Biochemist: The target is an RNA-binding S4 domain-containing protein from Parvularcula, possibly just one domain of it. Our binder is a nanobody, numbered sequentially along its chain.

Target sequence: MSEGEESARLDKWLWAVRIFKTRALAAKIISGKSPRIARNGQTLRTDKPGFKLRIGDQVTVMRGKELFVLEVLDLPGRRVSAPEAQSCYINHAEGEESHARPSTEQPTR

Starting nanobody: DVQLVESGGGVVQPGGSLRLSCVASGYTSGIRVMGWYRQAPGKEREKVAHITYNGRTYYADSAKGRFTISRDESKNTVYLQMNSLRPEDTAAYYCRALSGPIGRSYWGQGTLVTVSS

Predicted complex (target, then binder):
């Protein structure tokens, strides 16, 4: 049986998908930097490491100088391997070559 | 590089069904997620469903209970079974693949679905 959850703690998720090396570091960053969460067209900041994250949320967080804009795709119940972690989110802050949109706003036809 | 080709779109009456297919080719071993998005005229593109390499699925609220995403055993083809179609499902439907390790994203050219009476 898969370990899918309807929600997960933000600190646990950021650690589980390898954005931060430890859960304690994730919790410290959340408390100190108040990352943004976008959900259902609304954006809020949270300083709560236990904020309940859901699939479909977008998390904006800094790791040092590196910006992450993470669309949540899955909520693993444990820290996963690097390949599995890449299946759990899309990082919209990646460079042009990794997520560049076509020159038109939408594909034709 | 990964190429995605969608098929299965068409015109159908409300309440009808369609099955979309997306075939991935090229360097497919790195694909970790495949999914379907749609864009109606004048609207922003929205996620419909995705399936991860380990088989976990996700559906947008608008799709739950009516649409089913699946993949073949080779994991190079994904399907979207769309049942109980409504006029608001009219859109261009796009296949998307997310490849690792850098998280590159690839899009198909789209297939048009029109639901009208």
């Amino acid at each position: 049986m898969s370990e899918g959850e309807e929600s997960a703690r933000l600190d646990k998720w950021l650690w589980a998908v390898r954005i931060f090396k430890t859960r304690a570091l994730a919790a410290k960053i959340i408390s100190g930097k108040s990352p943004r969460i976008a959900r259902n067209g609304q954006t809020l900041r949270t300083d709560k490491p236990g904020f309940k994250l859901r699939i479909g949320d977008q998390v904006t967080v800094m790791r040092g100088k590196e910006l992450f804009v993470l669309e949540v795709l899955d909520l693993p119940g444990r820290r996963v391997s690097a390949p599995e972690a890449q299946s759990c989110y899309i990082n919209h802050a990646e460079g042009e070559e990794s997520h560049a949109r076509p020159s038109t706003e939408q594909p034709t036809r | 590089d990964v190429q995605l080709v969608e098929s299965g779109g068409g015109v159908v009456q409300p309440g009808g069904s369609l099955r979309l297919s997306c075939v991935a080719s090229g360097y497919t071993s790195g694909i970790r997620v495949m999914g379907w998005y749609r864009q109606a005229p004048g609207k922003e593109r929205e996620k419909v469903a995705h399936i991860t390499y380990n088989g976990r699925t996700y559906y947008a609220d608008s799709a739950k209970g009516r649409f089913t995403i699946s993949r073949d055993e080779s994991k190079n083809t994904v399907y979207l079974q769309m049942n109980s179609l409504r006029p608001e499902d009219t859109a261009a439907y796009y296949c998307r693949a997310l490849s690792g390790p850098i998280g590159r994203s690839y899009w198909g050219q789209g297939t048009l679905v029109t639901v009208s009476s």

Where is the site?

Structural biologist: It spans the target's strand residues E71 and I90, helical Q86 and S87, and loop residues I55, L73 and D74, mixing hydrophobic side chains with acidic and polar ones. All the structures and binding outcomes here come from computation, not measurement. Each mutant is compared with the template, the best design so far.

Biochemist: What does N54Y do in the nanobody's CDR2?

Structural biologist: N54 has no steady contact with the target. The mutant is predicted to bind about as well, so the template stays. The pose shifts and the tyrosine only grazes the target's P83 and S87, probably burying too little surface to matter.

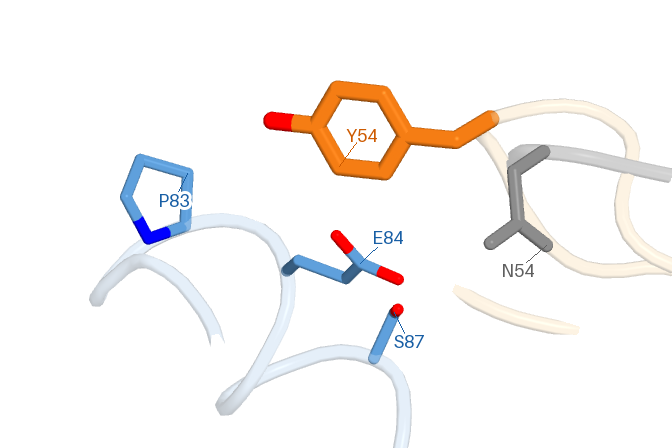
N54Y near the target's P83, E84 and S87, with the old side chain gray, the new one orange and target residues blue. The close-ups each come from a single predicted structure, whose polar contacts are dashed; the description keeps to bonds found in a majority of the models.

Biochemist: And R96K, in CDR3?

Structural biologist: R96 rests against the target's I90. With lysine, the nanobody is predicted to bind worse, and no reliable pose emerges. The charge is preserved, so arginine's longer reach or flat guanidinium group may be what counts.

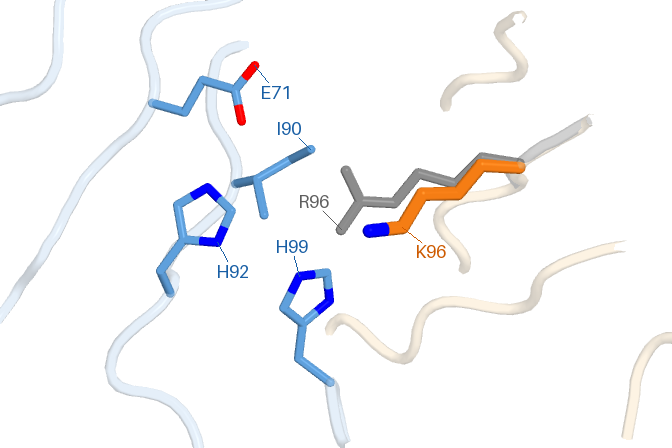
R96K laid onto the template's pose, beside the target's E71, I90 and H92.

Biochemist: What about Y58H in CDR2, with G103Q and S105E in CDR3?

Structural biologist: Y58 packs against the target's I55, while G103 and S105 just brush its E94 and H99, respectively. This mutant is predicted to bind better and becomes the template. In a shifted pose, H58 still meets I55 and hydrogen-bonds to the target's D74. Q103 hydrogen-bonds to the target backbone at Q86, Y89 and N91, and both Q103 and E105 lie against the target's I90. The new contacts plausibly outweigh a lost salt bridge between framework K47 and the target's E71, though no single mutation can be credited.

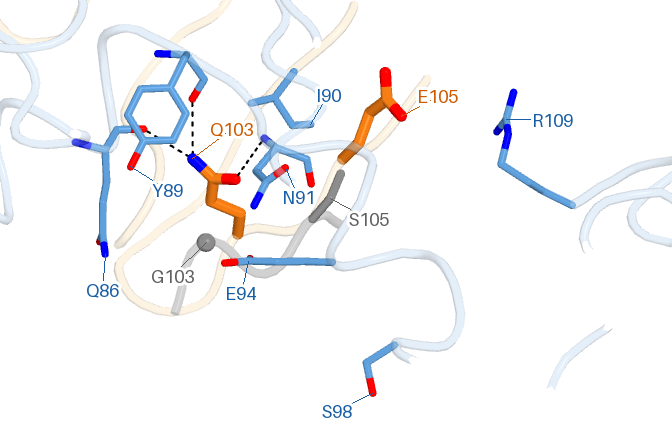
G103Q and S105E with the target's Q86, Y89, I90 and N91.

Biochemist: How do Y53N, H58W and P101L fare together?

Structural biologist: Y53 lies against the target's E84 and S87, hydrogen-bonding to E84. H58 has its contacts with I55 and D74, and P101 skims the target's Q86. The combination is predicted to bind far worse, without a dependable pose. Losing the tyrosine ring or crowding position 58 could be responsible, but the effects can't be separated.

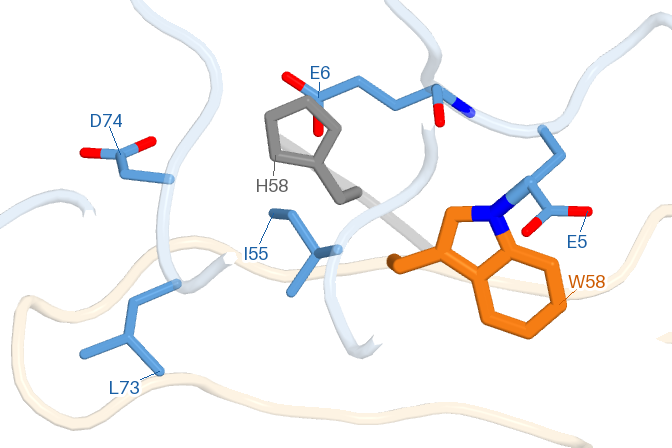
H58W beside the target's I55, L73 and D74.

Biochemist: And V33T in CDR1, with H58L and Y59N?

Structural biologist: V33 sits against the target's S87, H58 meets its I55 and D74, and Y59 has no lasting contact. This mutant is predicted to bind far worse and can't be placed with confidence. Leucine cannot make histidine's hydrogen bond, which is one possible cause among these mutations.

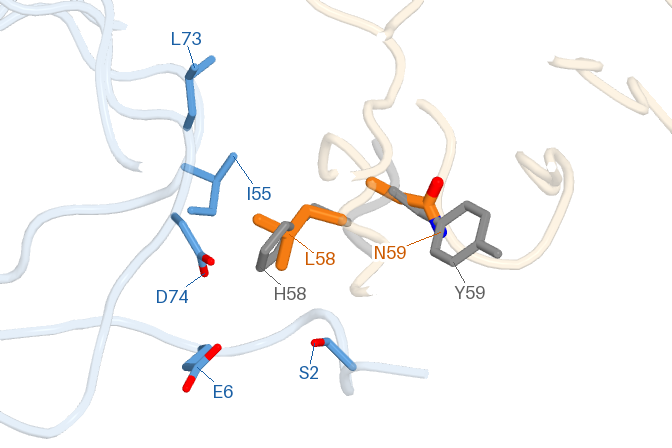
H58L and Y59N near the target's S2, E6, I55 and D74.

Biochemist: What happens with H50F, T52K and P101T?

Structural biologist: H50 leans on the target's L73 and hydrogen-bonds to its backbone, T52 touches the target's D74, and P101 grazes its Q86. Predicted binding is essentially unchanged, so we keep the template. The pose moves, and F50 packs against the target's I55 and L73 without the hydrogen bond. K52 forms a salt bridge to D74 and a hydrogen bond to the target's S87, while T101 still only grazes Q86. Gains and losses may cancel.

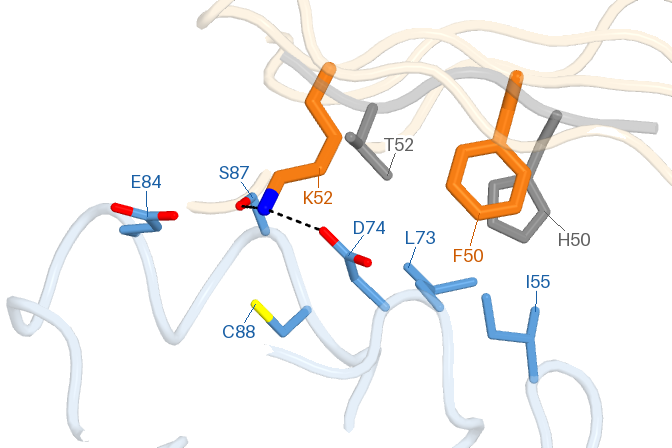
T52K and H50F with the target's I55, L73, D74 and S87.

Biochemist: What does L98I do in CDR3?

Structural biologist: L98 packs against the target's I90. The isoleucine version is predicted to bind better and is the new template. Its partner is still I90, so the contacts don't explain the gain. Branching nearer the backbone might improve the fit or steady the loop.

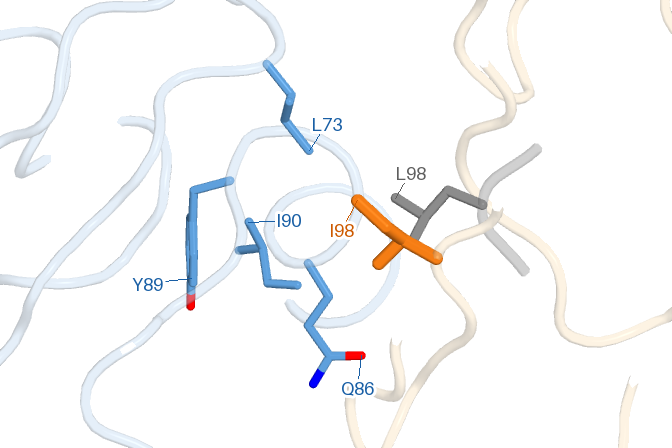
L98I beside the target's L73 and I90.

Biochemist: How about R96F?

Structural biologist: In this template, R96 forms a salt bridge with the target's E71. The mutant is predicted to bind far worse. F96 finds no steady partner, and the nanobody's Q103 loses its hydrogen bonds to the target backbone at Q86 and Y89. Removing arginine seems to unsettle more of CDR3 than one position.

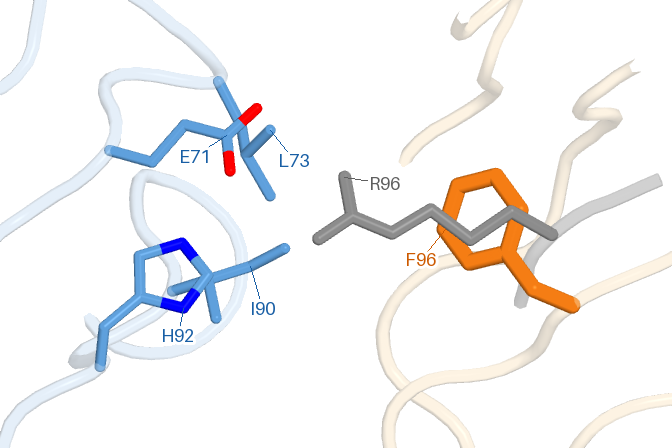
R96F near the target's E71, L73, I90 and H92.

Biochemist: And R96V?

Structural biologist: That replaces the same partner of the target's E71. It too is predicted to bind far worse, with no trustworthy pose. Valine is short and uncharged, and taken with lysine and phenylalanine, it suggests this position needs arginine's shape as well as its charge.

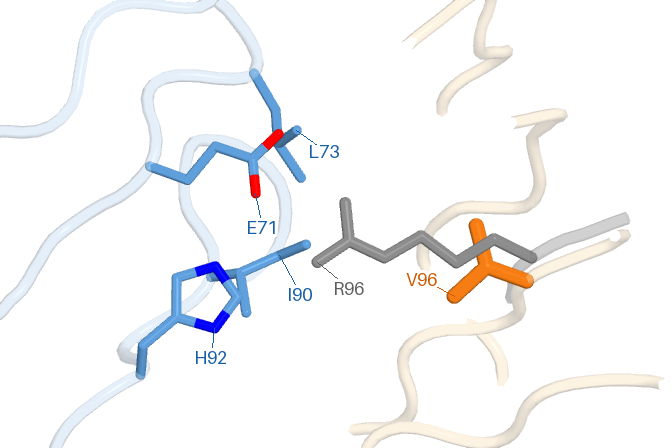
R96V with the target's E71, L73, I90 and H92.

Biochemist: What about T57A in CDR2?

Structural biologist: T57 makes backbone-to-backbone hydrogen bonds with the target's S2 and G4. The mutant is predicted to bind much as the template does and isn't carried forward. A57 has no steady contact, so that pairing with the target's N-terminus may contribute little.

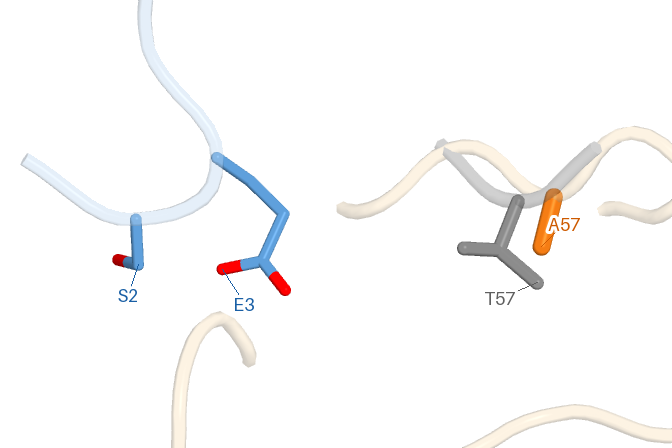
T57A beside the target's S2 and E3.

Biochemist: What comes of H58K, R104Q and E105L?

Structural biologist: H58 now touches the target's G4 and I55, and hydrogen-bonds to its D74 and the backbone of L73. R104 has no steady partner, and E105 rests on the target's I90. This mutant is predicted to bind far worse. In a shifted pose, K58 keeps I55 and forms a salt bridge to the target's E6, L105 stays on I90, and Q104 remains unengaged. The nanobody's K47 regains its salt bridge, but histidine's hydrogen bonds are gone, as is Q103's bond to the target's Q86. The added salt bridges apparently don't compensate.

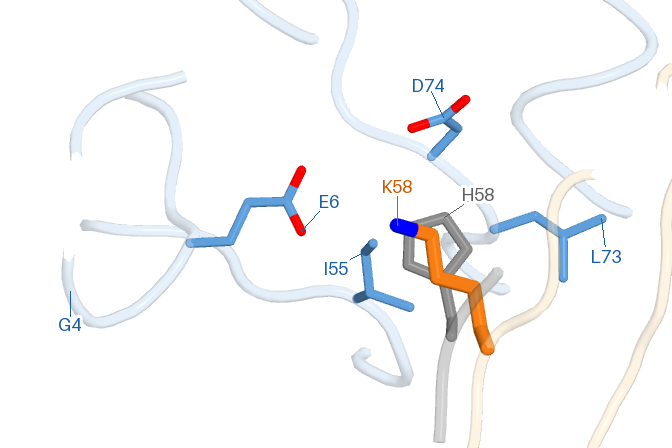
H58K among the target's G4, E6, I55, L73 and D74.

Biochemist: And T52G, Y53Q and E105G?

Structural biologist: T52 contacts the target's D74, Y53 its E84 and S87, and E105 its I90. Together, the mutations give a nanobody predicted to bind far worse. The pose shifts, G52 loses contact, and Q53 and G105 merely brush the target. Q103 again loses its bond to the target's Q86. Smaller side chains probably sacrifice packing, and the glycines may loosen the loops.

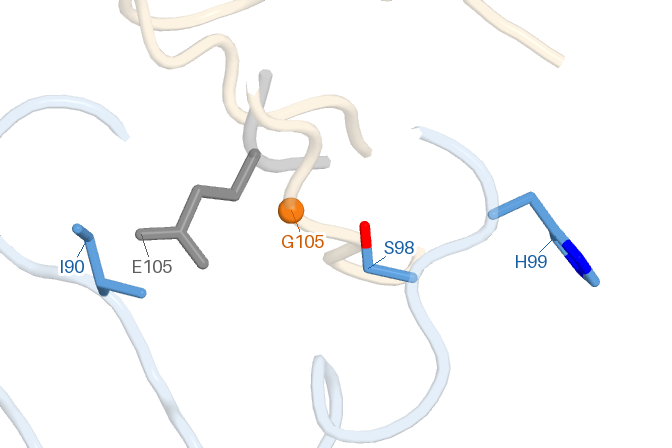
E105G near the target's I90, S98 and H99.

Biochemist: How do T57Y, I98D and Q103N turn out?

Structural biologist: T57 pairs with the target's N-terminal backbone, I98 and Q103 both lie against its I90, and Q103 bonds to the backbone nearby. The mutant is predicted to bind far worse and has no convincing pose. Aspartate puts a charge against a hydrophobic patch, and asparagine may be too short for glutamine's bonds, though neither is tested alone.

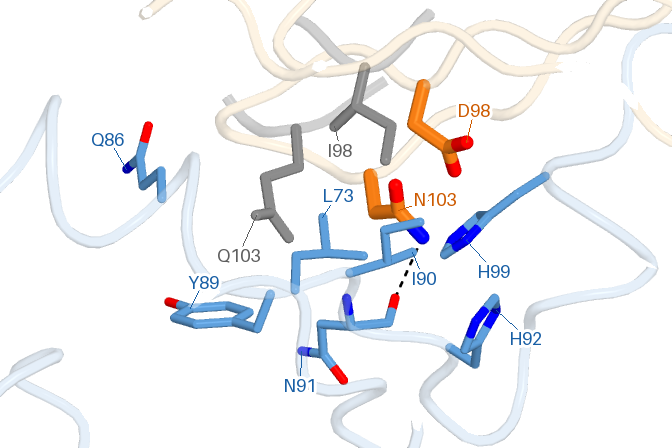
Q103N and I98D with the target's L73, Q86, Y89, I90 and N91.

Biochemist: What does I98V do?

Structural biologist: I98 sits on the target's I90. With valine, the nanobody is predicted to bind about equally well, and the template stands. V98 keeps that contact, and Q103 also settles against the target's Y89. Valine shares isoleucine's branching, which may matter more here than length.

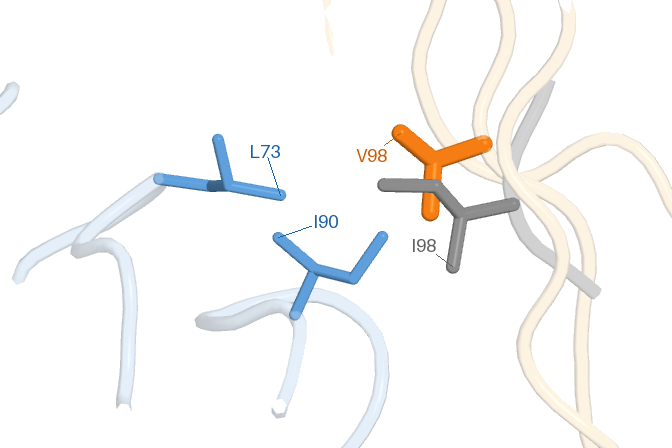
I98V beside the target's L73 and I90.

Biochemist: And Q103W?

Structural biologist: Q103 touches the target's I90 and hydrogen-bonds to its backbone at Q86, Y89 and N91. This mutant is predicted to bind worse. Tryptophan spreads over all those residues and the target's E94, but makes none of the hydrogen bonds. Broader packing seems a poor substitute for an amide, which can both donate and accept them.

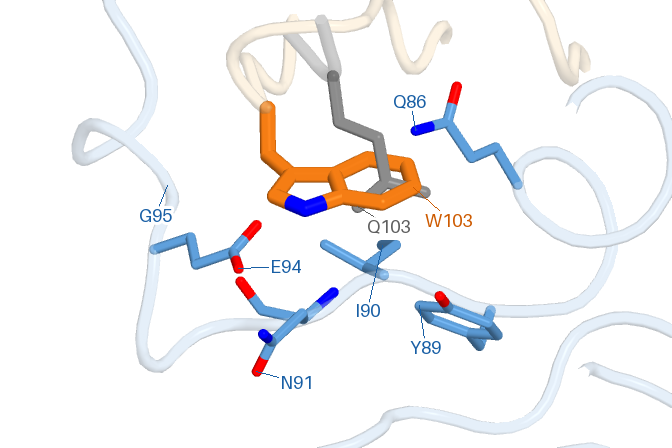
Q103W against the target's Q86, Y89, I90, N91 and E94.

Biochemist: What about S99D, also in CDR3?

Structural biologist: S99 makes no steady contact with the target. The mutant is predicted to bind far better and becomes the template. D99 has no steady partner either, so direct contacts don't explain this. Elsewhere, the nanobody's I98, Q103 and framework S70 gain packing against the target's L73, Y89 and M1, respectively. Aspartate may help shape the loop, but that is conjecture.

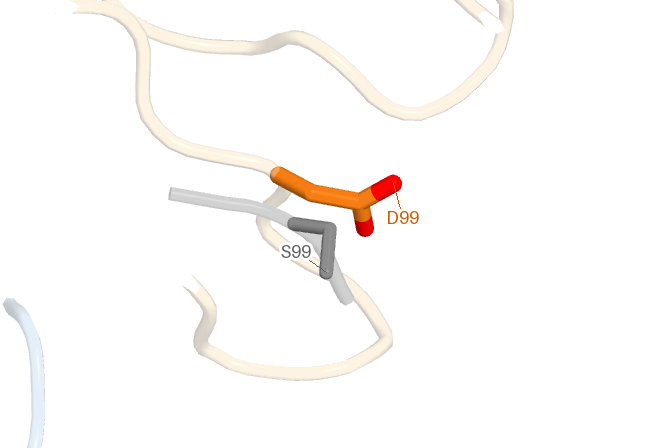
S99D, with no target residue close enough to be drawn.

Biochemist: Which design is best overall?

Structural biologist: That one, carrying Y58H, L98I, S99D, G103Q and S105E. It is predicted to bind far better than the starting nanobody, with a confidently modelled interface.

Final nanobody: DVQLVESGGGVVQPGGSLRLSCVASGYTSGIRVMGWYRQAPGKEREKVAHITYNGRTHYADSAKGRFTISRDESKNTVYLQMNSLRPEDTAAYYCRAIDGPIQREYWGQGTLVTVSS

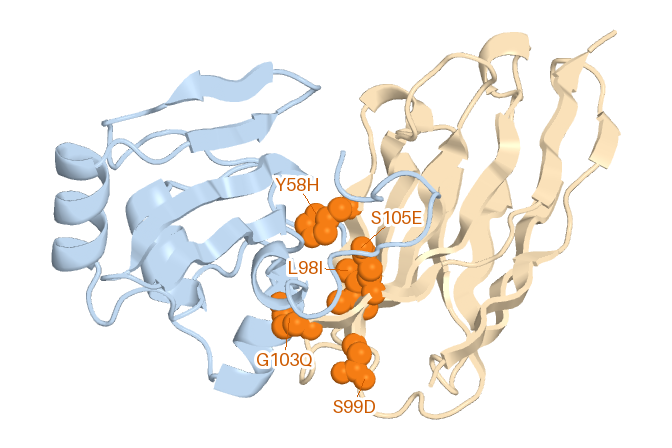
The final complex, with the target pale blue, the nanobody pale orange and side chains that differ from the start as orange spheres.

Biochemist: So what does this target want from a binder?

Structural biologist: In CDR3, the predictions favor arginine at 96 facing the target's E71, isoleucine or valine at 98 against its I90, and glutamine at 103 to bond with its exposed backbone. They also favor aspartate at 99, apparently acting indirectly.

In CDR2, the best design places H58 against the target's I55 and D74, H50 on its L73, R56 in a salt bridge with D74, and Y53 on its S87. Support for these, and for the nanobody's E105, is less direct, coming from modelled contacts and combined mutations.

The predictions argue against replacing the nanobody's R96, even with lysine, and against trading Q103's hydrogen bonds for bulk. More tentatively, they discourage a charge at 98, replacing H58, or trimming 52, 53 and 105 together.